The binder covers a largely helical patch, and the loop leading into it, on a PadR N-terminal domain-containing transcription regulator from Halorubrum. All structures and outcomes here are computed, so real binding may differ.

Target sequence: MSSDSTTPTTDPETHRIRHTDLTMFQIDILAVCARLEASLGEVKGLAIKDGLEDVIGKPVNHGRLYPNLDELATKGLIEKGKIDDRSNSYRVTQEGFRVLDERRDHIARAIDGGA

Starting minibinder, 94 residues: DLREELLRTLELYIRLMEKYRRLFEGSPFRREFEDIFERYRDKFEDVEEDLEEDDDDDDEITEDEYRITFRYAKRLFEEFRREVEELLEEERRQ

Folding the sequences together gives this model.
Amino acid sequence: MSSDSTTPTTDPETHRIRHTDLTMFQIDILAVCARLEASLGEVKGLAIKDGLEDVIGKPVNHGRLYPNLDELATKGLIEKGKIDDRSNSYRVTQEGFRVLDERRDHIARAIDGGA
Amino acid sequence: DLREELLRTLELYIRLMEKYRRLFEGSPFRREFEDIFERYRDKFEDVEEDLEEDDDDDDEITEDEYRITFRYAKRLFEEFRREVEELLEEERRQ
Repeated sequence: MSSDSTTPTTDPETHRIRHTDLTMFQIDILAVCARLEASLGEVKGLAIKDGLEDVIGKPVNHGRLYPNLDELATKGLIEKGKIDDRSNSYRVTQEGFRVLDERRDHIARAIDGGA
Repeated sequence: DLREELLRTLELYIRLMEKYRRLFEGSPFRREFEDIFERYRDKFEDVEEDLEEDDDDDDEITEDEYRITFRYAKRLFEEFRREVEELLEEERRQ
């Protein structure tokens, strides 16, 4: 992974995010959110938590999930909408999908032996 | 210890939110303030619980986890303050 600050092609507030800039947990959040959006439309944090637990096979704490959702939103990879005073909806942005596609292609090239 | 710093920061934010209560002493909007306060305190406490529920011997928090959590805490407080300011504006119009 290169130093992402060596090419100032973006505004100071945002930089083009690479899949390698995210933790595996954050990639899992994006993937789960995208999948759930396709089936549910409006995705709540509890649905993401449950989906993550299915993928990871372990409990996922609210206190771990929500800071990471906030970070992804700050990075422009997820968009937060407000449902009511107590809950938000989430959707993966175009940039979020680009990062997921980048990750998928990286893995596919490795599995396919560089095909 | 970064975990202890985060726990102290979360507690500080909760105390800062408590100080806003004075603005609503005797106010017809006291209940609305308490609803706002409880919602944000619950969010801070969720983070504290996660930091305290590390069941491994490894107590280390990475620099990235520290920064992510700190930014979230700061944003929570900014959101709290914004809601309280909106409530004060509504009170002033009454």

Each design is compared with the template, the best binder so far. Substitutions are always in the binder, and target residues are labelled as such.

## Design 1

Q: How do Asp50Lys and Tyr72Phe affect recognition of the target?

A: Predicted recognition suffers badly. In the template, Asp50 on helix 2 hydrogen-bonds to target Asn61 and touches target Gly63 and Arg64, while Tyr72 on helix 3 rests against target Tyr66, Pro67 and Asp70. The variant has no reliable placement. Lysine may repel target Arg64, and phenylalanine lacks the hydroxyl, but their effects cannot be separated.

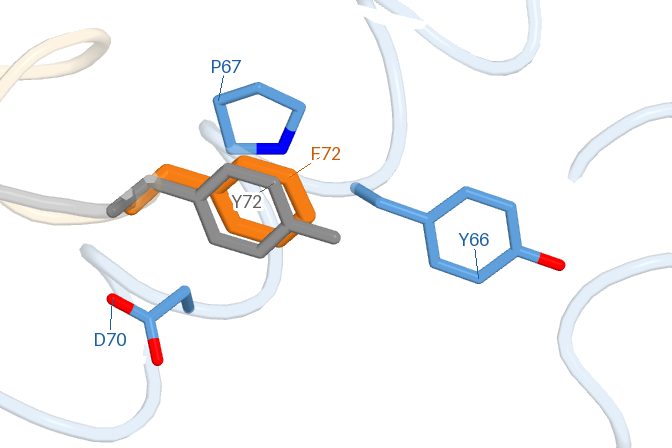
Tyr72Phe overlaid on the template's pose near target Tyr66, Pro67 and Asp70, with the old side chain gray, the new orange and target residues blue. Dashes in these pictures mark polar contacts in a single prediction; only those that persist from model to model count as bonds in the text.

## Design 2

Q: Say we engineer Tyr72Val alone. Gain, loss or no real change in binding?

A: A large predicted loss, with no dependable binding position. Valine is probably too short to cover target Tyr66, Pro67 and Asp70 as the tyrosine ring does.

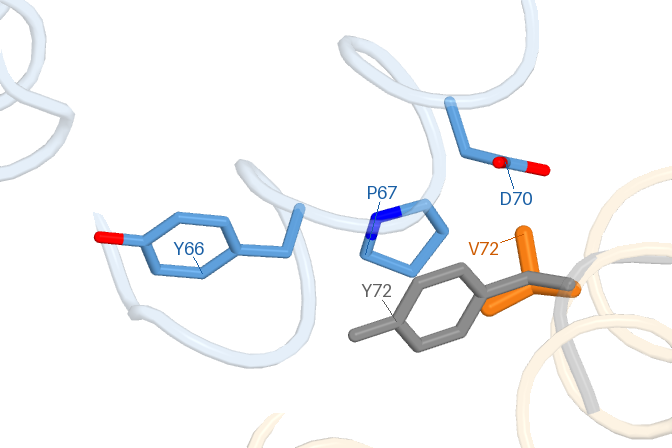
Tyr72Val overlaid on the template's pose, with target Tyr66, Pro67 and Asp70.

## Design 3

Q: Would ordering Tyr72Leu with Arg75Lys give me a better binder?

A: No, a far worse one is predicted, and its placement is uncertain. Lysine keeps the charge with which Arg75, on helix 3, forms a salt bridge to target Asp70. Losing the ring at 72 is therefore the likelier cause, though unproven.

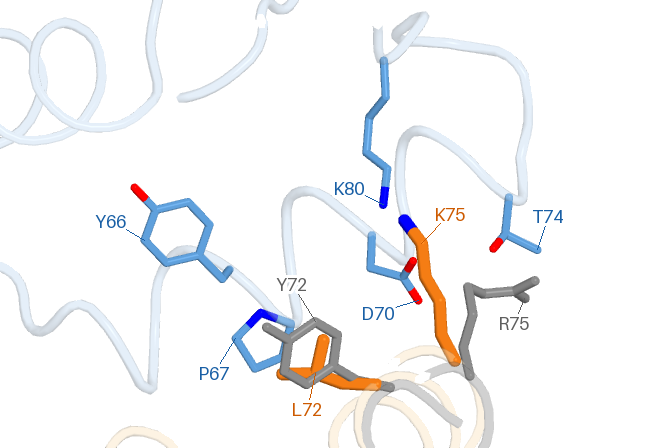
Tyr72Leu and Arg75Lys overlaid on the template's pose, with target Tyr66, Pro67, Asp70, Thr74 and Lys80.

## Design 4

Q: Is Thr69Tyr good or bad news for binding?

A: Good news, by prediction. Thr69 on helix 3 makes no lasting target contact, whereas tyrosine reaches target Pro67. Aromatic rings sit well against proline, which plausibly explains the gain. This becomes the template.

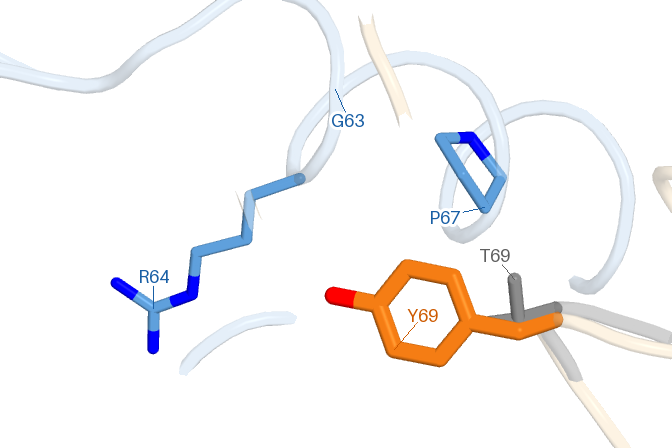
Thr69Tyr with target Gly63, Arg64 and Pro67.

## Design 5

Q: With Arg71His, would you call the binder stronger or weaker?

A: Neither; predicted binding is comparable. Arg71 on helix 3 forms a salt bridge with target Glu71, and histidine holds no contact. The bridge seems to add little, perhaps because water competes for the charges. The template stays.

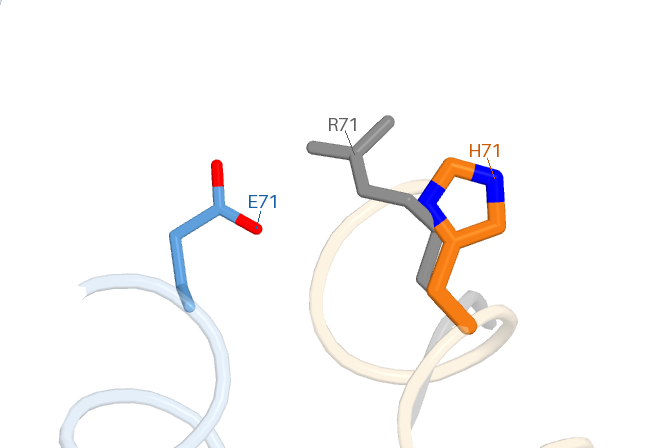
Arg71His with target Glu71.

## Design 6

Q: Should I expect Arg75Gly to leave binding intact, or change it?

A: Expect it to stay about intact. In this template, Arg75 lies against target Asp70, pairs with its charge and hydrogen-bonds to target Thr74. Glycine gives up all of this, so these contacts appear dispensable. With no gain, the template keeps arginine.

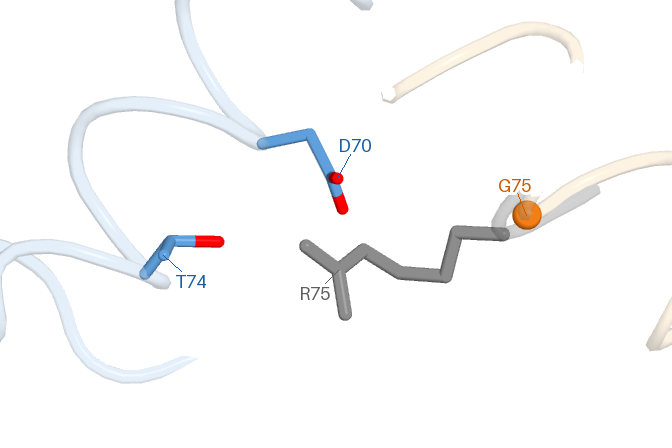
Arg75Gly with target Asp70 and Thr74.

## Design 7

Q: What does Arg39Phe do to recognition?

A: Predicted recognition improves. Arg39 on helix 2 puts a positive charge near target Arg86, a loop residue. Phenylalanine lies against that arginine instead, and binder Glu83 on helix 3 gains a salt bridge to it. Relief of repulsion and the new contacts probably both help. This becomes the template.

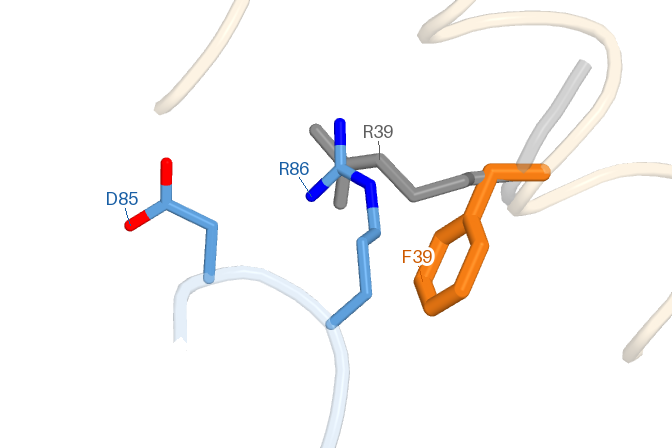
Arg39Phe with target Asp85 and Arg86.

## Design 8

Q: Suppose we introduce Ile68Phe and Tyr69His. Gain, loss or no real change?

A: A large computed loss, leaving no trustworthy placement. Ile68 on helix 3 touches target Pro67 and Glu71, and Tyr69 shares that proline. Phenylalanine might crowd the site, or the smaller, more polar histidine might cover it poorly. Either or both could be responsible.

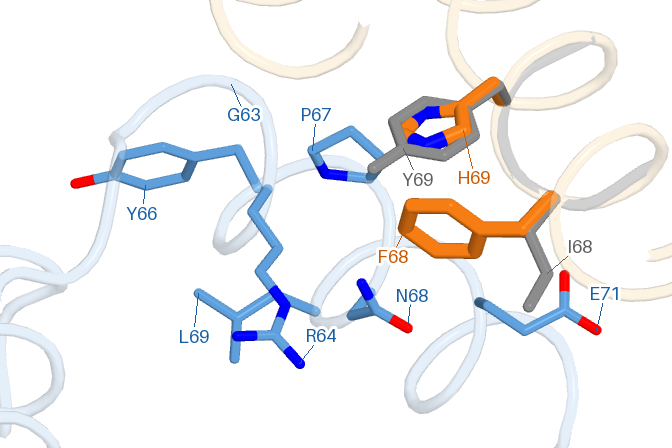
Ile68Phe and Tyr69His overlaid on the template's pose, with target Gly63, Arg64, Tyr66, Pro67, Asn68, Leu69 and Glu71.

## Design 9

Q: Would Phe39Tyr with Tyr69Trp get me a better binder?

A: No, it is predicted to be far worse. Tyr39 still lies against target Arg86, while Trp69 keeps the contact with target Pro67 and adds a hydrogen bond to the backbone of target Gly63. These contacts do not explain the drop.

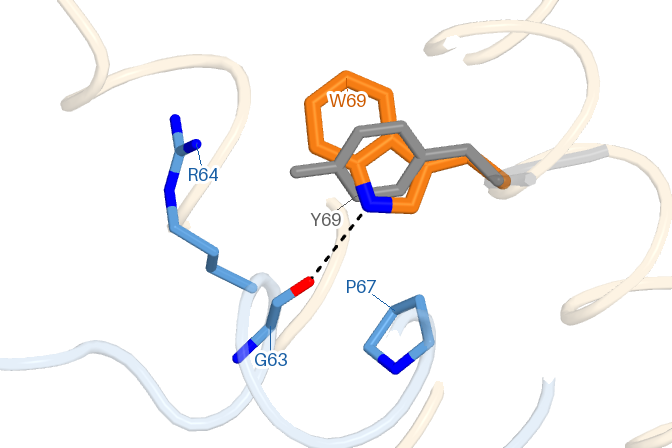
Tyr69Trp with target Gly63, Arg64 and Pro67.

## Design 10

Q: May I ask whether Glu83Asn is good or bad news?

A: Bad news for predicted binding. Glu83 pairs with target Arg86, but the shorter, neutral asparagine makes no steady contact. This salt bridge seems to matter.

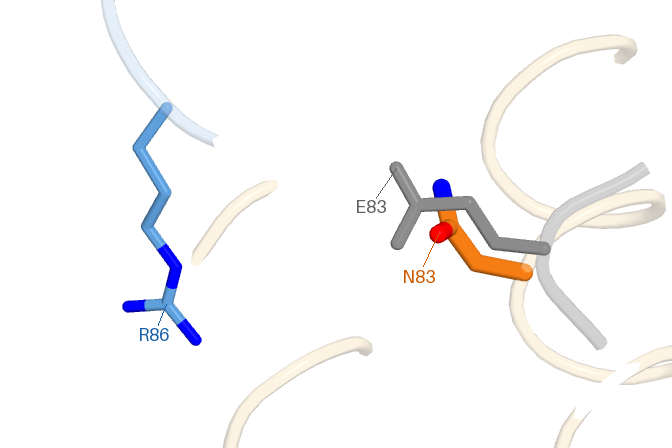
Glu83Asn with target Arg86.

## Design 11

Q: Does Phe39Tyr alone make the binder stronger or weaker?

A: Neither; it is modelled as comparable. Both rings rest on target Arg86, so the hydroxyl seems unimportant. This points to Tyr69Trp as the problem in design 9, possibly through its bulk. The template keeps Phe39.

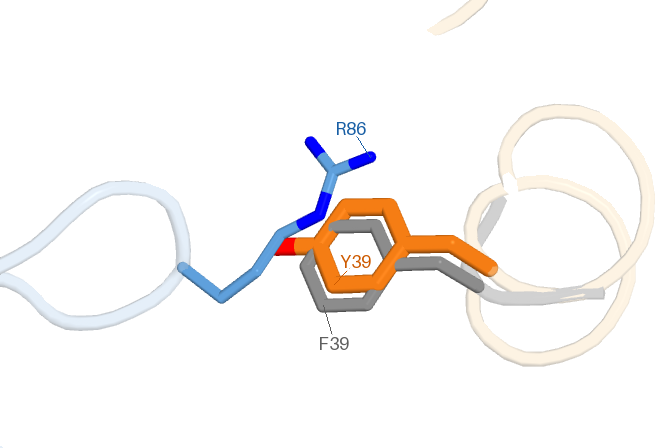
Phe39Tyr with target Arg86.

## Design 12

Q: Will Phe39Ser leave binding intact, or change it?

A: It is predicted to change it for the worse. Serine loses the contact with target Arg86, and the salt bridge from binder Glu83 goes too. The ring may hold the arginine where glutamate can reach it, so merely removing the charge at 39 seems insufficient.

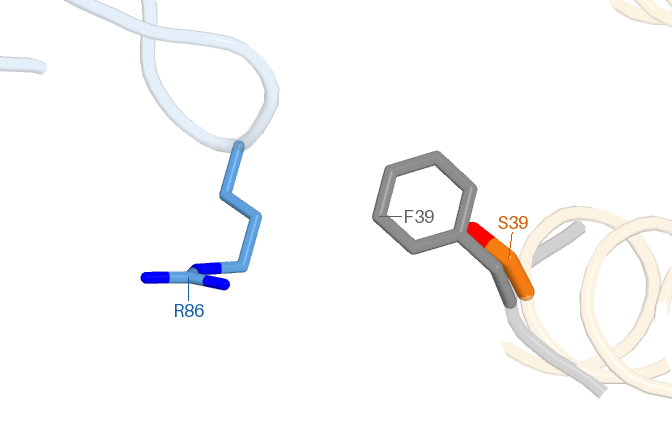
Phe39Ser with target Arg86.

## Design 13

Q: Could you explain the effect of Glu83Asp on recognition?

A: Predicted recognition suffers. Aspartate keeps the negative charge but loses the bridge to target Arg86. It is one carbon shorter, which suggests that reach matters as well as charge.

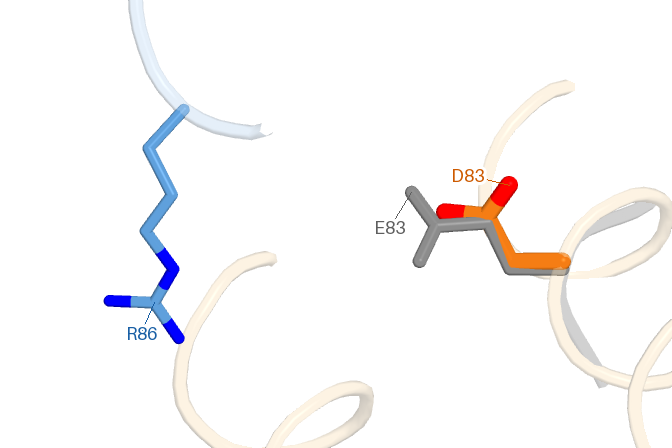
Glu83Asp with target Arg86.

## Design 14

Q: Say we engineer Arg75Tyr. Gain, loss or no real change?

A: A predicted loss. Arginine's contacts with target Asp70 and Thr74 give way to a faint brush with target Lys80 and Asn88. Glycine shed the same contacts harmlessly on an earlier template, so an awkward fit of the ring is the likelier reason.

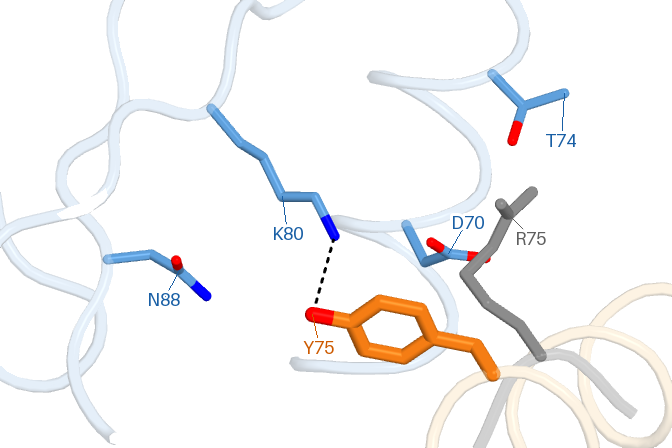
Arg75Tyr with target Asp70, Thr74, Lys80 and Asn88.

## Design 15

Q: Would ordering Phe39Thr with Tyr72Met give me a better binder?

A: No, the prediction is far worse, with no convincing placement. One ring is taken from target Arg86 and another from target Tyr66, Pro67 and Asp70. Smaller residues have done poorly at each position separately, so both substitutions may contribute.

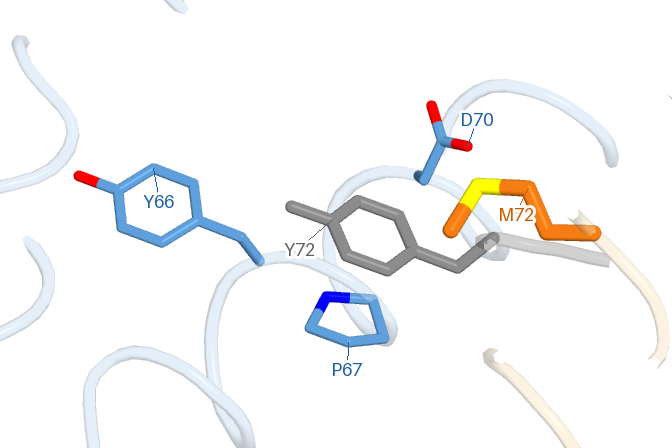
Tyr72Met overlaid on the template's pose, with target Tyr66, Pro67 and Asp70.

## Design 16

Q: Are Asp50Tyr and Ile68Val together good or bad news?

A: Good news for predicted binding. Like aspartate, Tyr50 touches target Asn61, Gly63 and Arg64, but it hydrogen-bonds to the arginine instead of the asparagine. Val68 keeps isoleucine's contacts with target Pro67 and Glu71 and adds target Asn68. The ring may cover more surface, and the smaller valine may let the helices settle closer, but neither can be credited alone. Both enter the template.

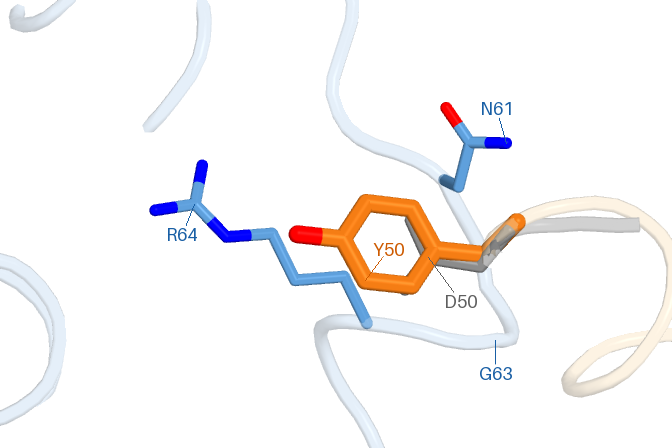
Asp50Tyr with target Asn61, Gly63 and Arg64.

## Design 17

Q: With Glu83Trp, is the binder stronger or weaker?

A: Weaker, by prediction. Tryptophan gives up the bridge to target Arg86 and finds no lasting contact. Size apparently cannot replace a well-placed charge.

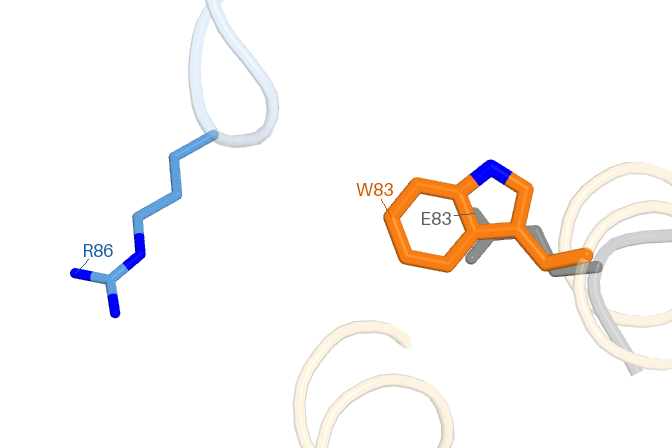
Glu83Trp with target Arg86.

## Design 18

Q: Should I expect Tyr40Phe to leave binding intact, or change it?

A: Expect it essentially intact. Tyr40 on helix 2 only grazes target Arg86, and phenylalanine has no steady contact, so the hydroxyl seems to offer little. The template stays.

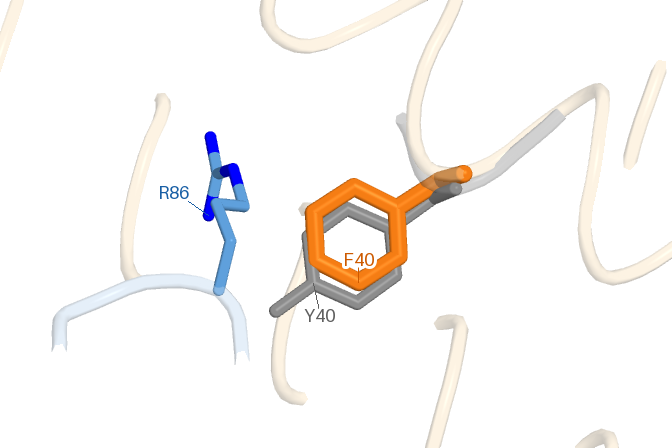
Tyr40Phe with target Arg86.

## Design 19

Q: How do Ile36Met and Glu83Gly affect recognition?

A: Predicted recognition suffers. Met36 on helix 2 loses isoleucine's marginal contact with target Arg86, and Gly83 loses the salt bridge. The other results at 83 suggest the bridge is the main cost, though this pair cannot prove it.

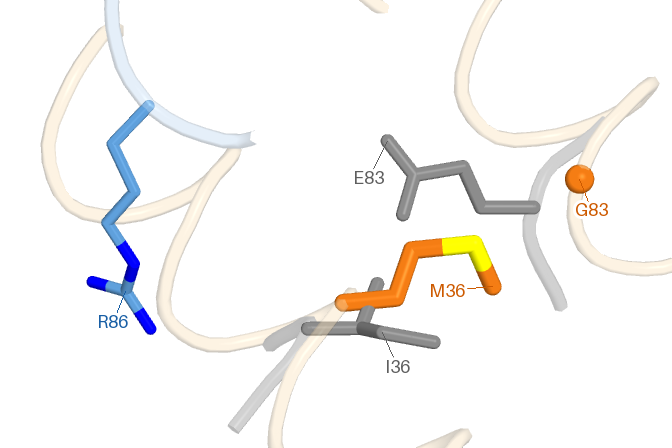
Ile36Met and Glu83Gly with target Arg86.

## The final binder

The best is design 16, carrying Arg39Phe, Asp50Tyr, Ile68Val and Thr69Tyr. It is predicted to bind far better than the start, with a confidently modelled interface.

Final sequence: DLREELLRTLELYIRLMEKYRRLFEGSPFRREFEDIFEFYRDKFEDVEEYLEEDDDDDDEITEDEYRVYFRYAKRLFEEFRREVEELLEEERRQ

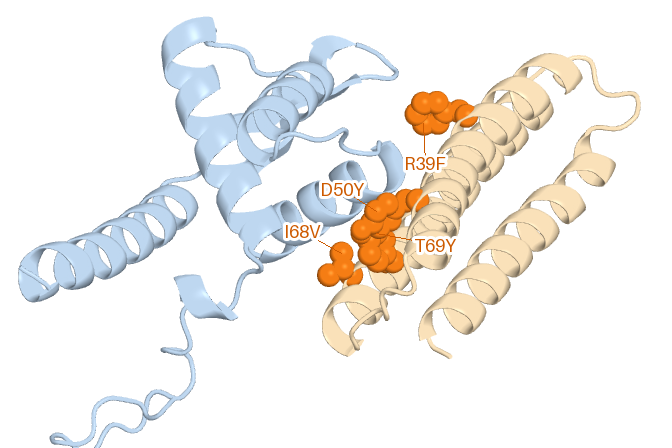
The final complex, with the target pale blue, the binder pale orange and side chains that differ from the start as orange spheres.

## What this target wants

Around target Pro67, the predictions favor tyrosines at binder positions 69 and 72. Every design replacing Tyr72 fares far worse, though only valine is tested alone, and tryptophan at 69 looks harmful. They also favor Val68 together with Tyr50, which covers target Asn61, Gly63 and Arg64. Nearby, binder Asp46 touches target His62 and binder Glu53 hydrogen-bonds to target Asn61, but neither is varied.

At target Arg86, the predictions favor phenylalanine or tyrosine at binder position 39, partnered by glutamate at 83. They disfavor a positive or small residue at 39, and shorter or uncharged residues at 83. The salt bridges from binder Arg71 and Arg75 each look dispensable, although tyrosine at 75 is best avoided.